Binder design against a gammaproteobacterial 4VR domain

The binder covered an exposed strand edge, the neighbouring loops and part of a helix on its target, a 4-vinyl reductase (4VR) domain-containing protein from Gammaproteobacteria. The structures and effects on binding described here were computed, so they are plausible estimates and not measurements.

Target sequence: MPKKASDIFNETNYVFGSKGDFKDAFPEIQEMSINVTELESLIWMKEQAAHYLTVDYPGGEYIDCTNPSCDGGGFSMGNILRGAVNGKEEEIEKSITCQGAETSGRRCMHAFKVNGSIKYRA

Starting minibinder, 70 residues: HIYMREVYTVTVTKKTLEDAIDEAMDQLFALAAKVFPDFSYNSKKYNWRIEFKQDKKNKYKYTFTLTVEN

Predicted structure:
């Protein structure tokens, strides 16, 4: 099985999850309720996986894709959260392509929908 | 190191999201490669991500935004 984004990038960067605590990385976030849906980028956009993220169960910096042929697959949820905090965004609605590549050399055609809300501390 | 952060945006119209991603990535990575040495889809040297939106009026129209940092 190819390595995924979390396997590759957590080795080289200090990120929340494997190397840090979510509360320390995002002290501004009081509550969050975020759905991440992984879809194959075909006409029908069939759901491949889903994640529900809260401050108690935030996951790690990266969310990996489920494409078995994709090396380095996934995306940085941490970058989305850092952008949201910087802009004080209370609602998130974003679509993101997978950052990995298939072993054939083709781009990974999985994509992710990130939808949810964030409540910031005063 | 000199920190650099660049944002590139393209709009494509395709029948499927798969075709739209293919064309948009080709255009975006070509733009980024003019600025970031050795930038490629497989590069581990740069932090990059691509966000996109489907147009509300034309469902075949997509806008893709590539962010690249060294």
């Amino acid at each position: 099985m190819p390595k995924k984004a979390s396997d590759i990038f957590n080795e080289t960067n200090y990120v929340f999850g494997s190397k840090g605590d979510f509360k320390d990385a995002f002290p501004e976030i009081q509550e969050m309720s975020i759905n991440v849906t992984e879809l194959e980028s075909l006409i029908w956009m069939k759901e491949q996986a889903a994640h529900y993220l809260t401050v108690d169960y935030p996951g790690g910096e990266y969310i990996d894709c489920t494409n078995p042929s994709c090396d380095g697959g996934g995306f940085s949820m941490g970058n989305i959260l850092r952008g949201a905090v910087n802009g004080k965004e209370e609602e998130i609605e974003k679509s993101i392509t997978c950052q990995g590549a298939e072993t054939s050399g083709r781009r990974c055609m999985h994509a992710f929908k990130v939808n949810g809300s964030i409540k910031y501390r005063a | 190191h000199i920190y650099m952060r660049e944002v590139y945006t393209v709009t494509v119209t395709k029948k499927t999201l798969e075709d739209a991603i293919d064309e948009a990535m080709d255009q975006l990575f070509a733009l980024a490669a003019k600025v970031f040495p050795d930038f490629s889809y497989n590069s581990k040297k740069y932090n990059w991500r691509i966000e996109f939106k489907q147009d509300k009026k034309n469902k075949y129209k997509y806008t893709f935004t590539l962010t690249v940092e060294n």

At the start, the binder's second strand paired with the target's strand at Ser95 and Thr97, and its first helix lay against target Arg107 and Met109. Each round made swaps in the binder and was compared with the parent sequence, the best design up to that point.

Round 1 changed Glu6 to Lys, Lys44 to Arg and Ile50 to Val, and predicted affinity rose sharply. On the second strand, Val50 kept isoleucine's backbone hydrogen bond and packing with target Thr97. Position 44, in the second helix, lost its contact with target Ile8, and position 6 had no lasting contact before or after. Binder Tyr41 newly reached target Cys98 and Gln99, but the contacts did not clearly explain so large a gain. All three swaps were carried forward.

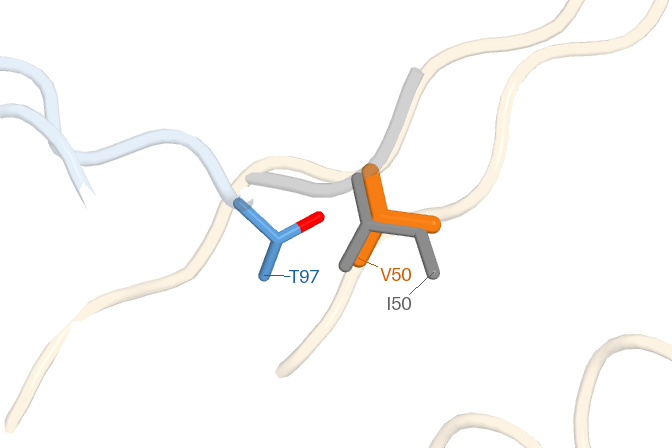
Ile50 to Val beside target Thr97, with the old side chain gray, the new one orange and the target blue. Here and below, any dashes link polar atoms that lie close in one sampled model; the text goes by what most predictions agree on, which may be fewer bonds.

Round 2, Leu17 to Phe, Val50 to Ser and Glu51 to Ile, ranked far worse. No reliable bound structure emerged. In the parent sequence, Leu17 had touched target Leu42, Val50 had rested on target Thr97, and Glu51 had formed a salt bridge with target Lys94. Disturbing any of these could have been responsible.

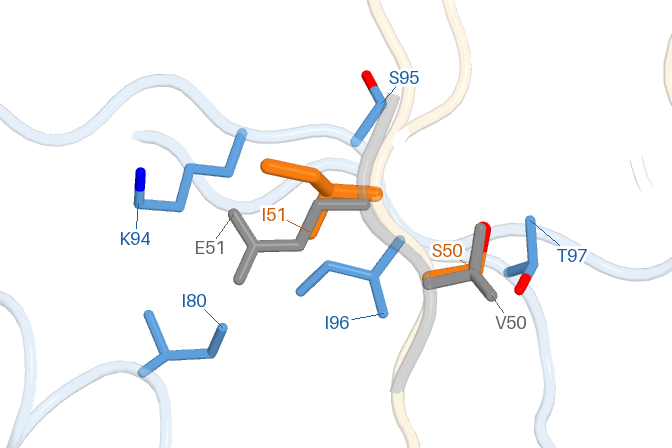
Val50 to Ser and Glu51 to Ile, with target Ile80 and Lys94 through Thr97.

Round 3 tried Glu51 to His alone, which was predicted to impair binding severely. Again the binder could not be placed with confidence. Histidine is mostly neutral and cannot replace a carboxylate next to target Lys94, so that salt bridge probably helped secure the paired strands.

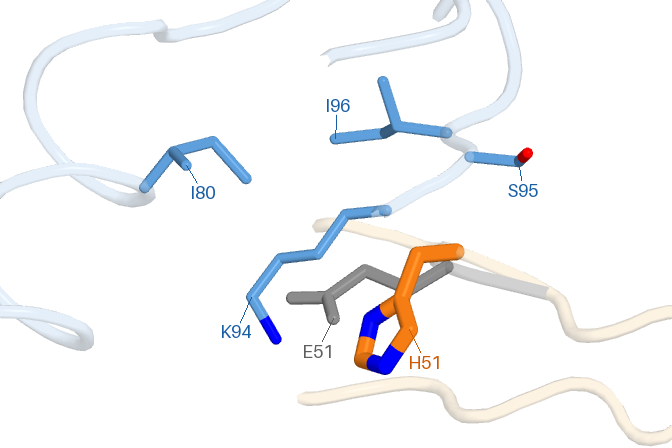
Glu51 to His, overlaid on the parent's pose near target Lys94 and Ile96.

With Met25 to Tyr in round 4, predicted affinity fell. This first-helix position still lay against target Arg107 and added a hydrogen bond to target Thr97, but the binder shifted and its Asp26 lost a salt bridge to that arginine. The rigid ring may have been too bulky for the space.

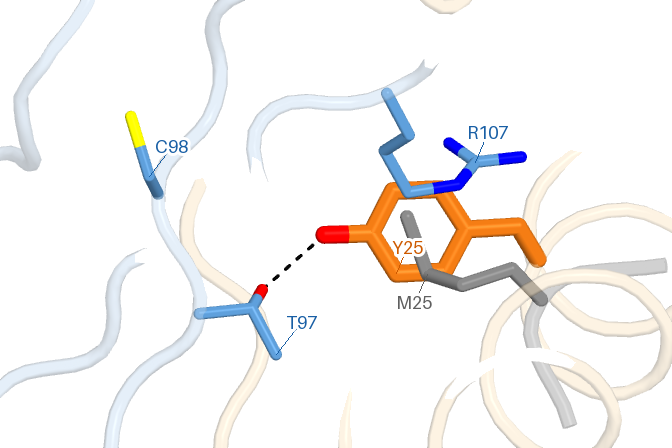
Met25 to Tyr among target Thr97, Cys98 and Arg107.

Round 5 swapped Asn47 to Gln on the second strand and ranked worse. The asparagine had made no persistent contact, and the longer amide only grazed target Tyr62, Ser76, Asn79 and Arg82. These contacts left the decline unexplained.

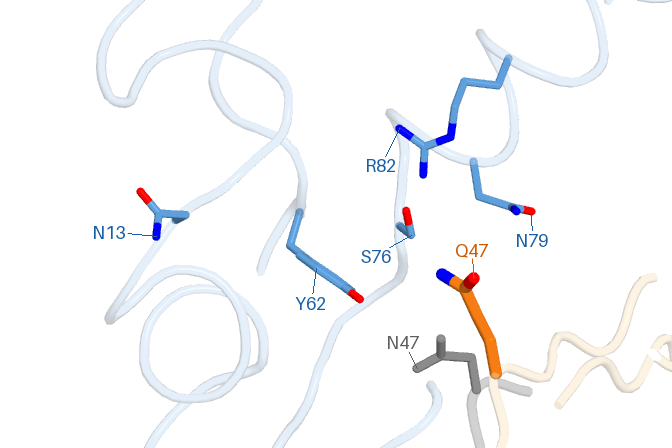
Asn47 to Gln near target Tyr62, Ser76, Asn79 and Arg82.

Round 6 combined Glu18 to Val, Met25 to Ile, Asp26 to Leu and Phe52 to Arg, and predicted affinity fell steeply. The modelled complex was too uncertain to interpret. The swaps removed acids that had paired with target Arg106 and Arg107, and put a charge where binder Phe52 had covered target Ile96 and Ala111. Both changes were plausibly costly.

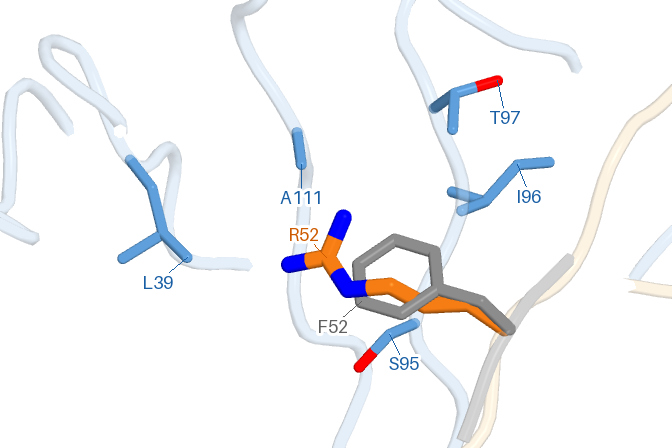
Phe52 to Arg, overlaid on the parent's pose near target Ser95, Ile96, Thr97 and Ala111.

In round 7, Met25 to Gln ranked far worse. Methionine had leaned on target Arg107, whereas glutamine hardly reached it or target Thr97, and binder Tyr41 and Phe52 also lost contacts. Since the two side chains are similar in length, the loss of nonpolar surface was a likely cause.

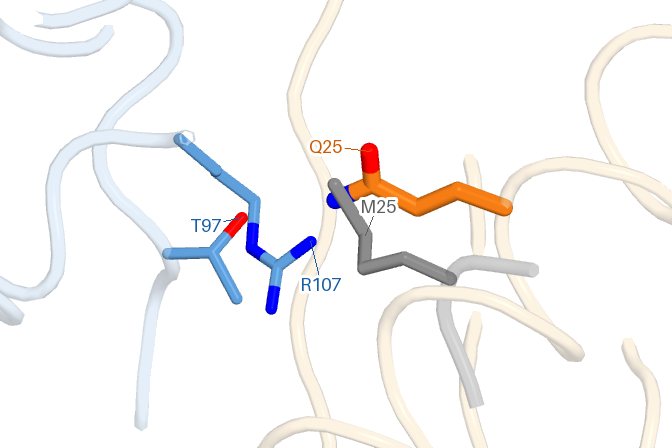
Met25 to Gln beside target Thr97 and Arg107.

Round 8 changed Arg49 to Ile and was predicted to improve binding greatly. From the second strand, arginine had touched only target Asn79, while isoleucine settled against target Ser76, Asn79 and Ile80. The binder shifted, and its Arg5 gained hydrogen bonds to target Asn79. A compact hydrophobic side chain apparently suited this patch beside the target's helix better than a long, charged one. The swap was kept.

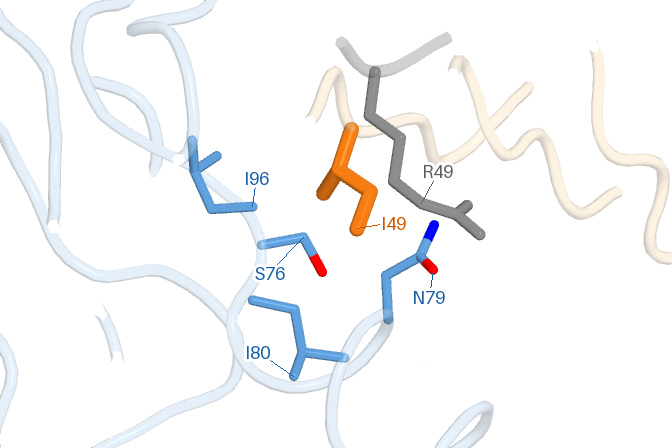
Arg49 to Ile with target Ser76, Asn79, Ile80 and Ile96.

Round 9 introduced Met25 to Lys, Ser40 to Ala, Trp48 to Tyr and Gln54 to Glu, and predicted affinity rose. Lys25 lay along target Thr97 and Arg107, despite the arginine's like charge, and hydrogen bonded to Thr97 and the backbone of target Cys98. Its slim hydrocarbon stem may have stood in for methionine while adding a polar tip. Tyr48 kept tryptophan's contact with target Gln99, positions 40 and 54 stayed off the interface, and binder Arg44 gained a hydrogen bond to the backbone of target Asp71. No swap could be credited alone, and all four entered the parent sequence.

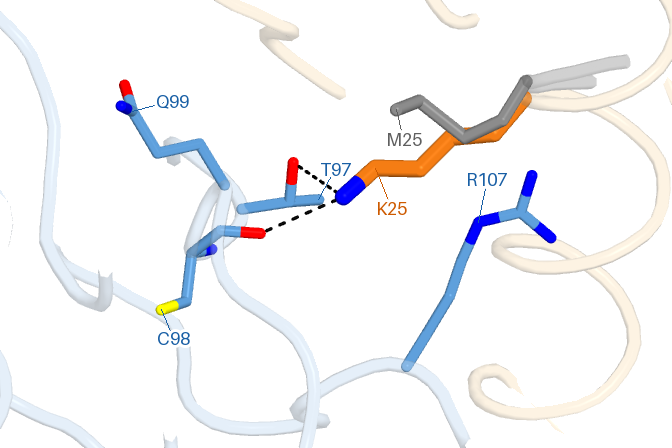
Met25 to Lys among target Thr97, Cys98, Gln99 and Arg107.

Round 10, Asp26 to Arg, Thr67 to Asn and Asn70 to Gln, ranked far worse. Reversing the charge at 26 removed the salt bridge to target Arg107, the binder moved, and its Lys25 lost its hydrogen bonds. On the third strand, position 67 gave up a backbone hydrogen bond to target Asn79, while 70 remained out of contact. The charge reversal was a likely contributor.

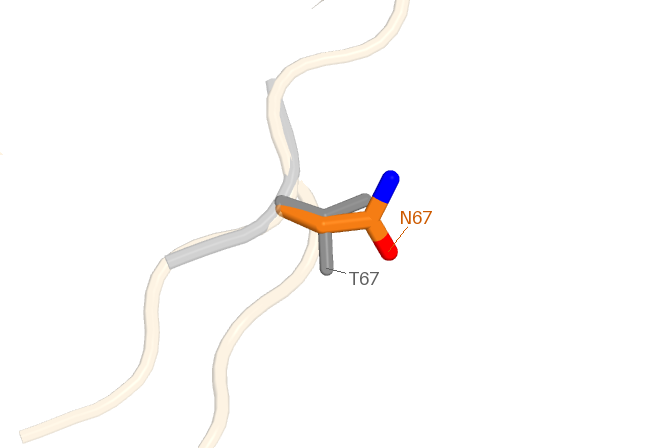
Thr67 to Asn, with the old binder overlaid on the new pose and no target residue near enough to draw.

Asp26 to Gly, Tyr48 to Phe, Val50 to Trp and Glu51 to Asn came together in round 11, and predicted affinity dropped sharply. No dependable binding arrangement was found. The acids facing target Arg107 and Lys94 were gone, and tryptophan may have crowded the strand pairing at target Thr97.

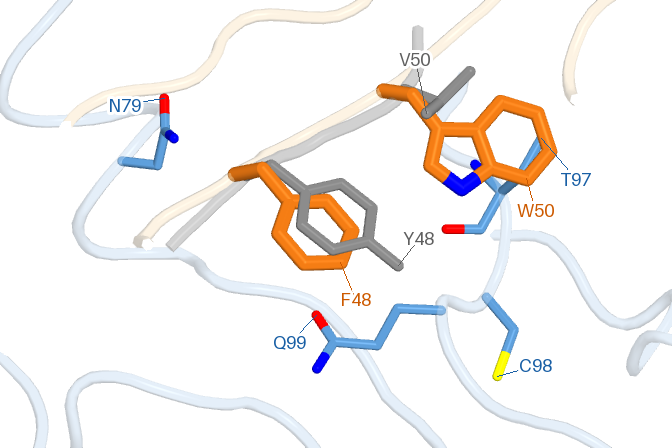
Val50 to Trp and Tyr48 to Phe, overlaid on the parent's pose near target Asn79, Thr97, Cys98 and Gln99.

Round 12 swapped Ile49 to Gln, which was predicted to impair binding. Glutamine hydrogen bonded to the backbone of target Ser76 and touched target Ile96, but gave up the packing against target Asn79 and Ile80. Binder Arg5 also lost its bonds to that asparagine. As in round 8, the site seemed to prefer a hydrophobic side chain.

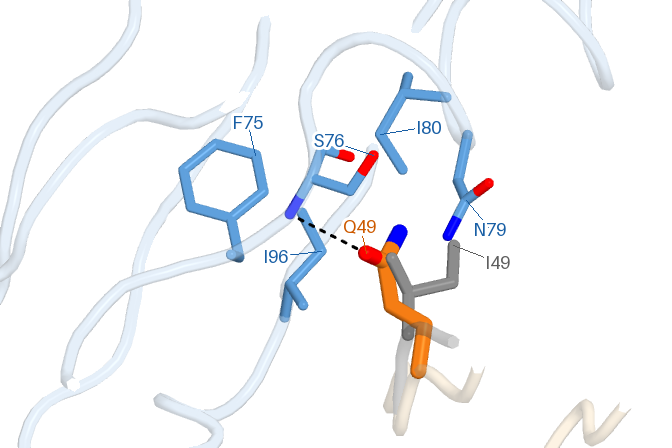
Ile49 to Gln with target Ser76, Asn79, Ile80 and Ile96.

Round 13 made the swaps Leu17 to Ser, Asp26 to Glu and Glu51 to Leu, and ranked far worse. The binder's placement was unresolved. Position 26 stayed acidic, but serine offered less surface to target Leu42, and leucine could not pair with the charge of target Lys94, echoing round 3.

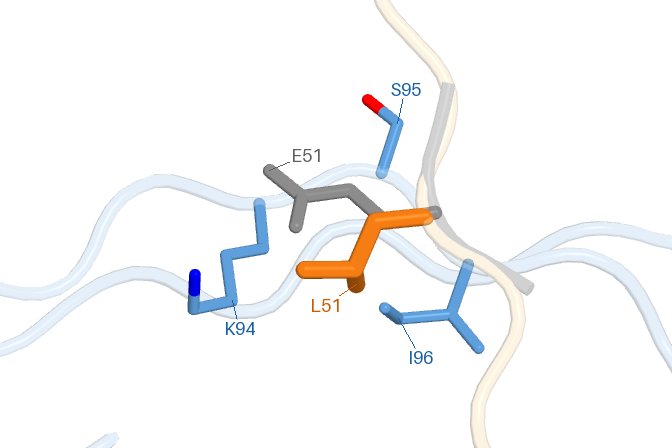
Glu51 to Leu, overlaid on the parent's pose beside target Lys94, Ser95 and Ile96.

After Arg5 to Lys, Leu17 to Lys, Glu51 to Arg and Glu69 to Asp in round 14, predicted affinity fell a long way. There was no trustworthy complex to inspect. Arg51 would have faced a like charge in target Lys94, though the other swaps also altered interface residues.

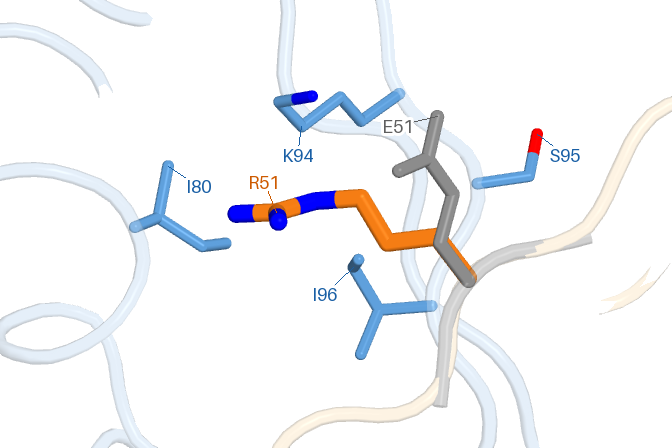
Glu51 to Arg, overlaid on the parent's pose near target Ile80, Lys94 and Ile96.

Round 15 changed Lys59 to Pro and left the ranking about the same. Neither residue engaged the target from this binder loop, which probably explained the tolerance. The parent sequence kept its lysine.

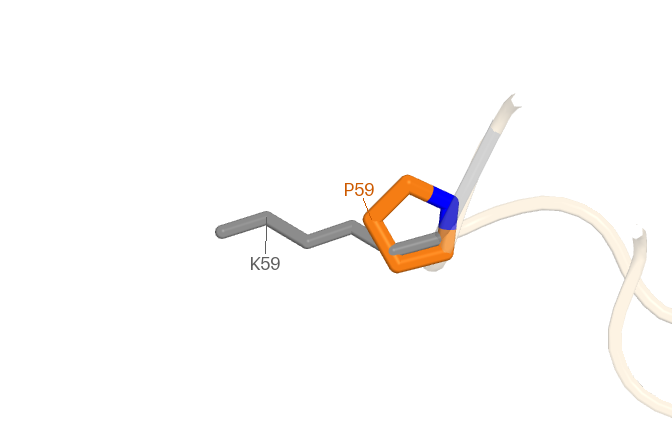
Lys59 to Pro, with no target residue near enough to draw.

Round 16, Glu18 to Ala, Lys25 to Arg, Phe52 to Trp and Glu69 to Lys, was predicted to impair binding heavily. Trp52 preserved the strand pairing and packing, so the trouble probably lay elsewhere. Ala18 lost contact with target Met109, Arg25 only brushed the residues that lysine had held, and binder Asp26 lost its salt bridge. On the third strand, Lys69 replaced a salt bridge to target Arg82 with a like charge.

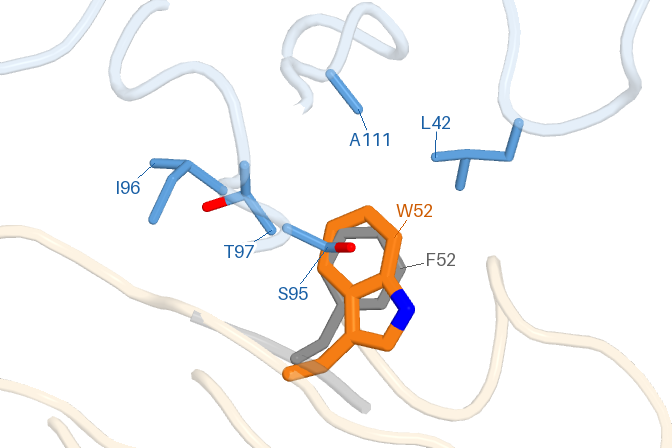
Phe52 to Trp among target Leu42, Ser95, Ile96, Thr97 and Ala111.

Glu69 to Tyr, alone in round 17, ranked worse. Tyrosine still touched target Asn79 but lost the salt bridge to target Arg82, and binder Arg5 lost its hydrogen bonds. An acid seemed useful here even with target Glu61 nearby.

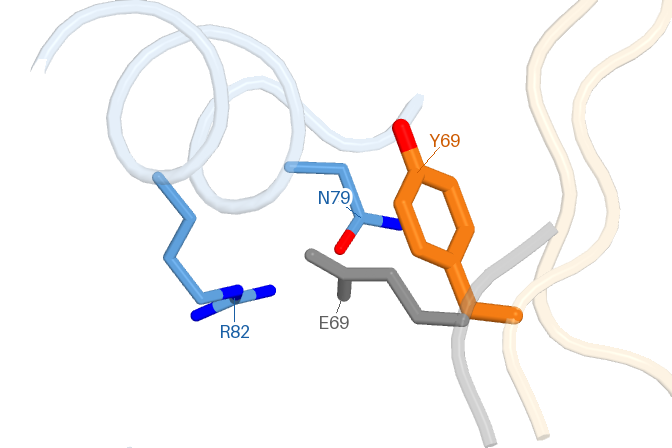
Glu69 to Tyr beside target Asn79 and Arg82.

Round 18 changed Arg44 to Met, Asn47 to Gly and Glu69 to Asp, and predicted affinity fell greatly. Met44 lay against target Ala5, Ile8, Phe9 and Tyr62 but forfeited arginine's salt bridge and hydrogen bond with target Asp71. Binder Asn47 had by now formed hydrogen bonds to target Glu61, Tyr62, Ser76 and Asn79, whereas glycine bonded only to Asn79, through its own backbone. Asp69 kept the bridge to target Arg82, suggesting that the polar losses at 44 and 47 mattered more.

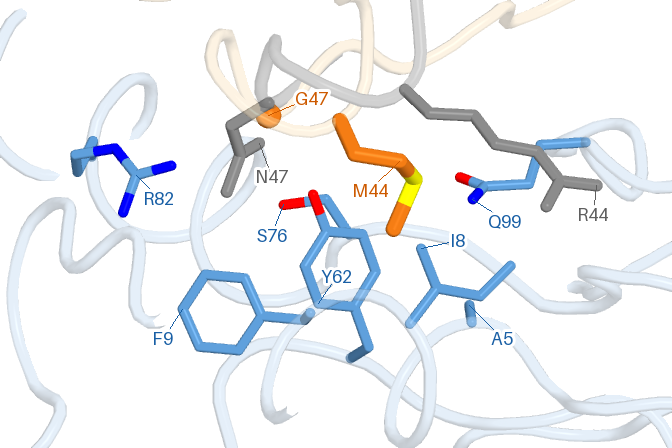
Arg44 to Met and Asn47 to Gly, with the old binder overlaid on the new pose near target Ile8, Phe9, Tyr62 and Ser76.

Round 19 combined Tyr3 to Glu, Asp22 to Glu, Asn47 to Tyr and Asn70 to Tyr, and ranked worse. Glu22 retained a salt bridge to target Arg107, and neither Glu3 nor Tyr70 held a contact. Tyr47 bonded to target Glu11 and rested on target Glu61 and Tyr62, but most of asparagine's hydrogen bonds disappeared, as did those polar links between binder Arg44 and target Asp71. The larger ring may have unsettled this region.

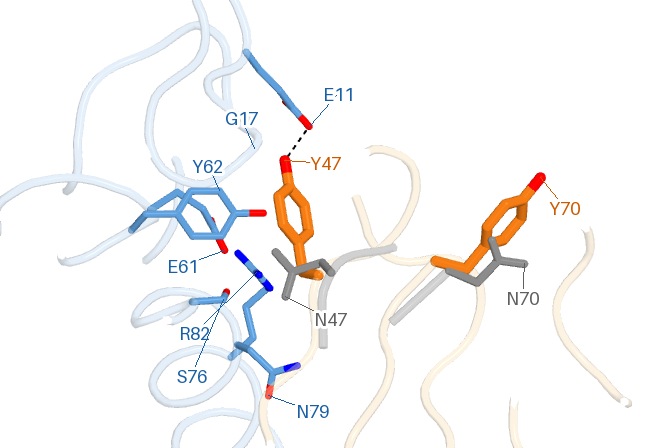
Asn47 to Tyr and Asn70 to Tyr, with target Glu11, Glu61, Tyr62 and Asn79.

The best design overall came from round 9 and carried the swaps of rounds 1, 8 and 9. It ranked far better than the start, and its interface was predicted with confidence.

Final sequence: HIYMRKVYTVTVTKKTLEDAIDEAKDQLFALAAKVFPDFAYNSRKYNYIVEFKEDKKNKYKYTFTLTVEN

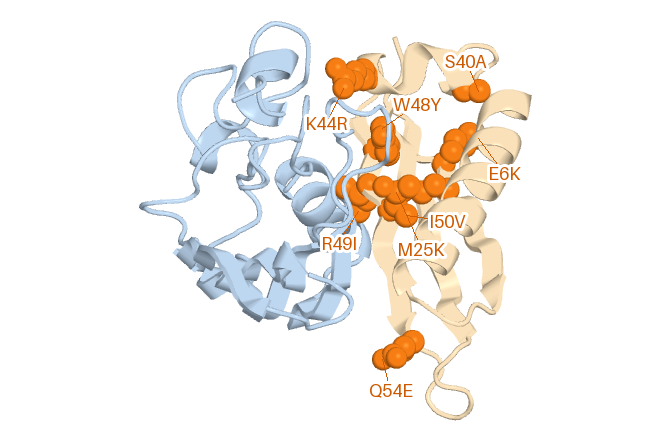
The final complex, with the target pale blue, the binder pale orange and side chains that differ from the start as orange spheres.

The predictions favored a binder whose strand paired with target Ser95 and Thr97, with Val50 and Phe52 supplying the backbone bonds and the aromatic ring covering target Ala111. Single swaps gave the clearest support for a hydrophobic isoleucine at binder position 49, glutamate at 51 facing target Lys94, and an acid at 69 facing target Arg82. Binder position 25 did best with a long, slim side chain, methionine or lysine. Combined swaps suggested, less firmly, keeping Asp26 opposite target Arg107, Arg44 opposite target Asp71, and Asn47 among its polar partners. The predictions disfavored tyrosine or glutamine at 25, polar or charged side chains at 49, larger residues at 47, and every design that gave up Glu51.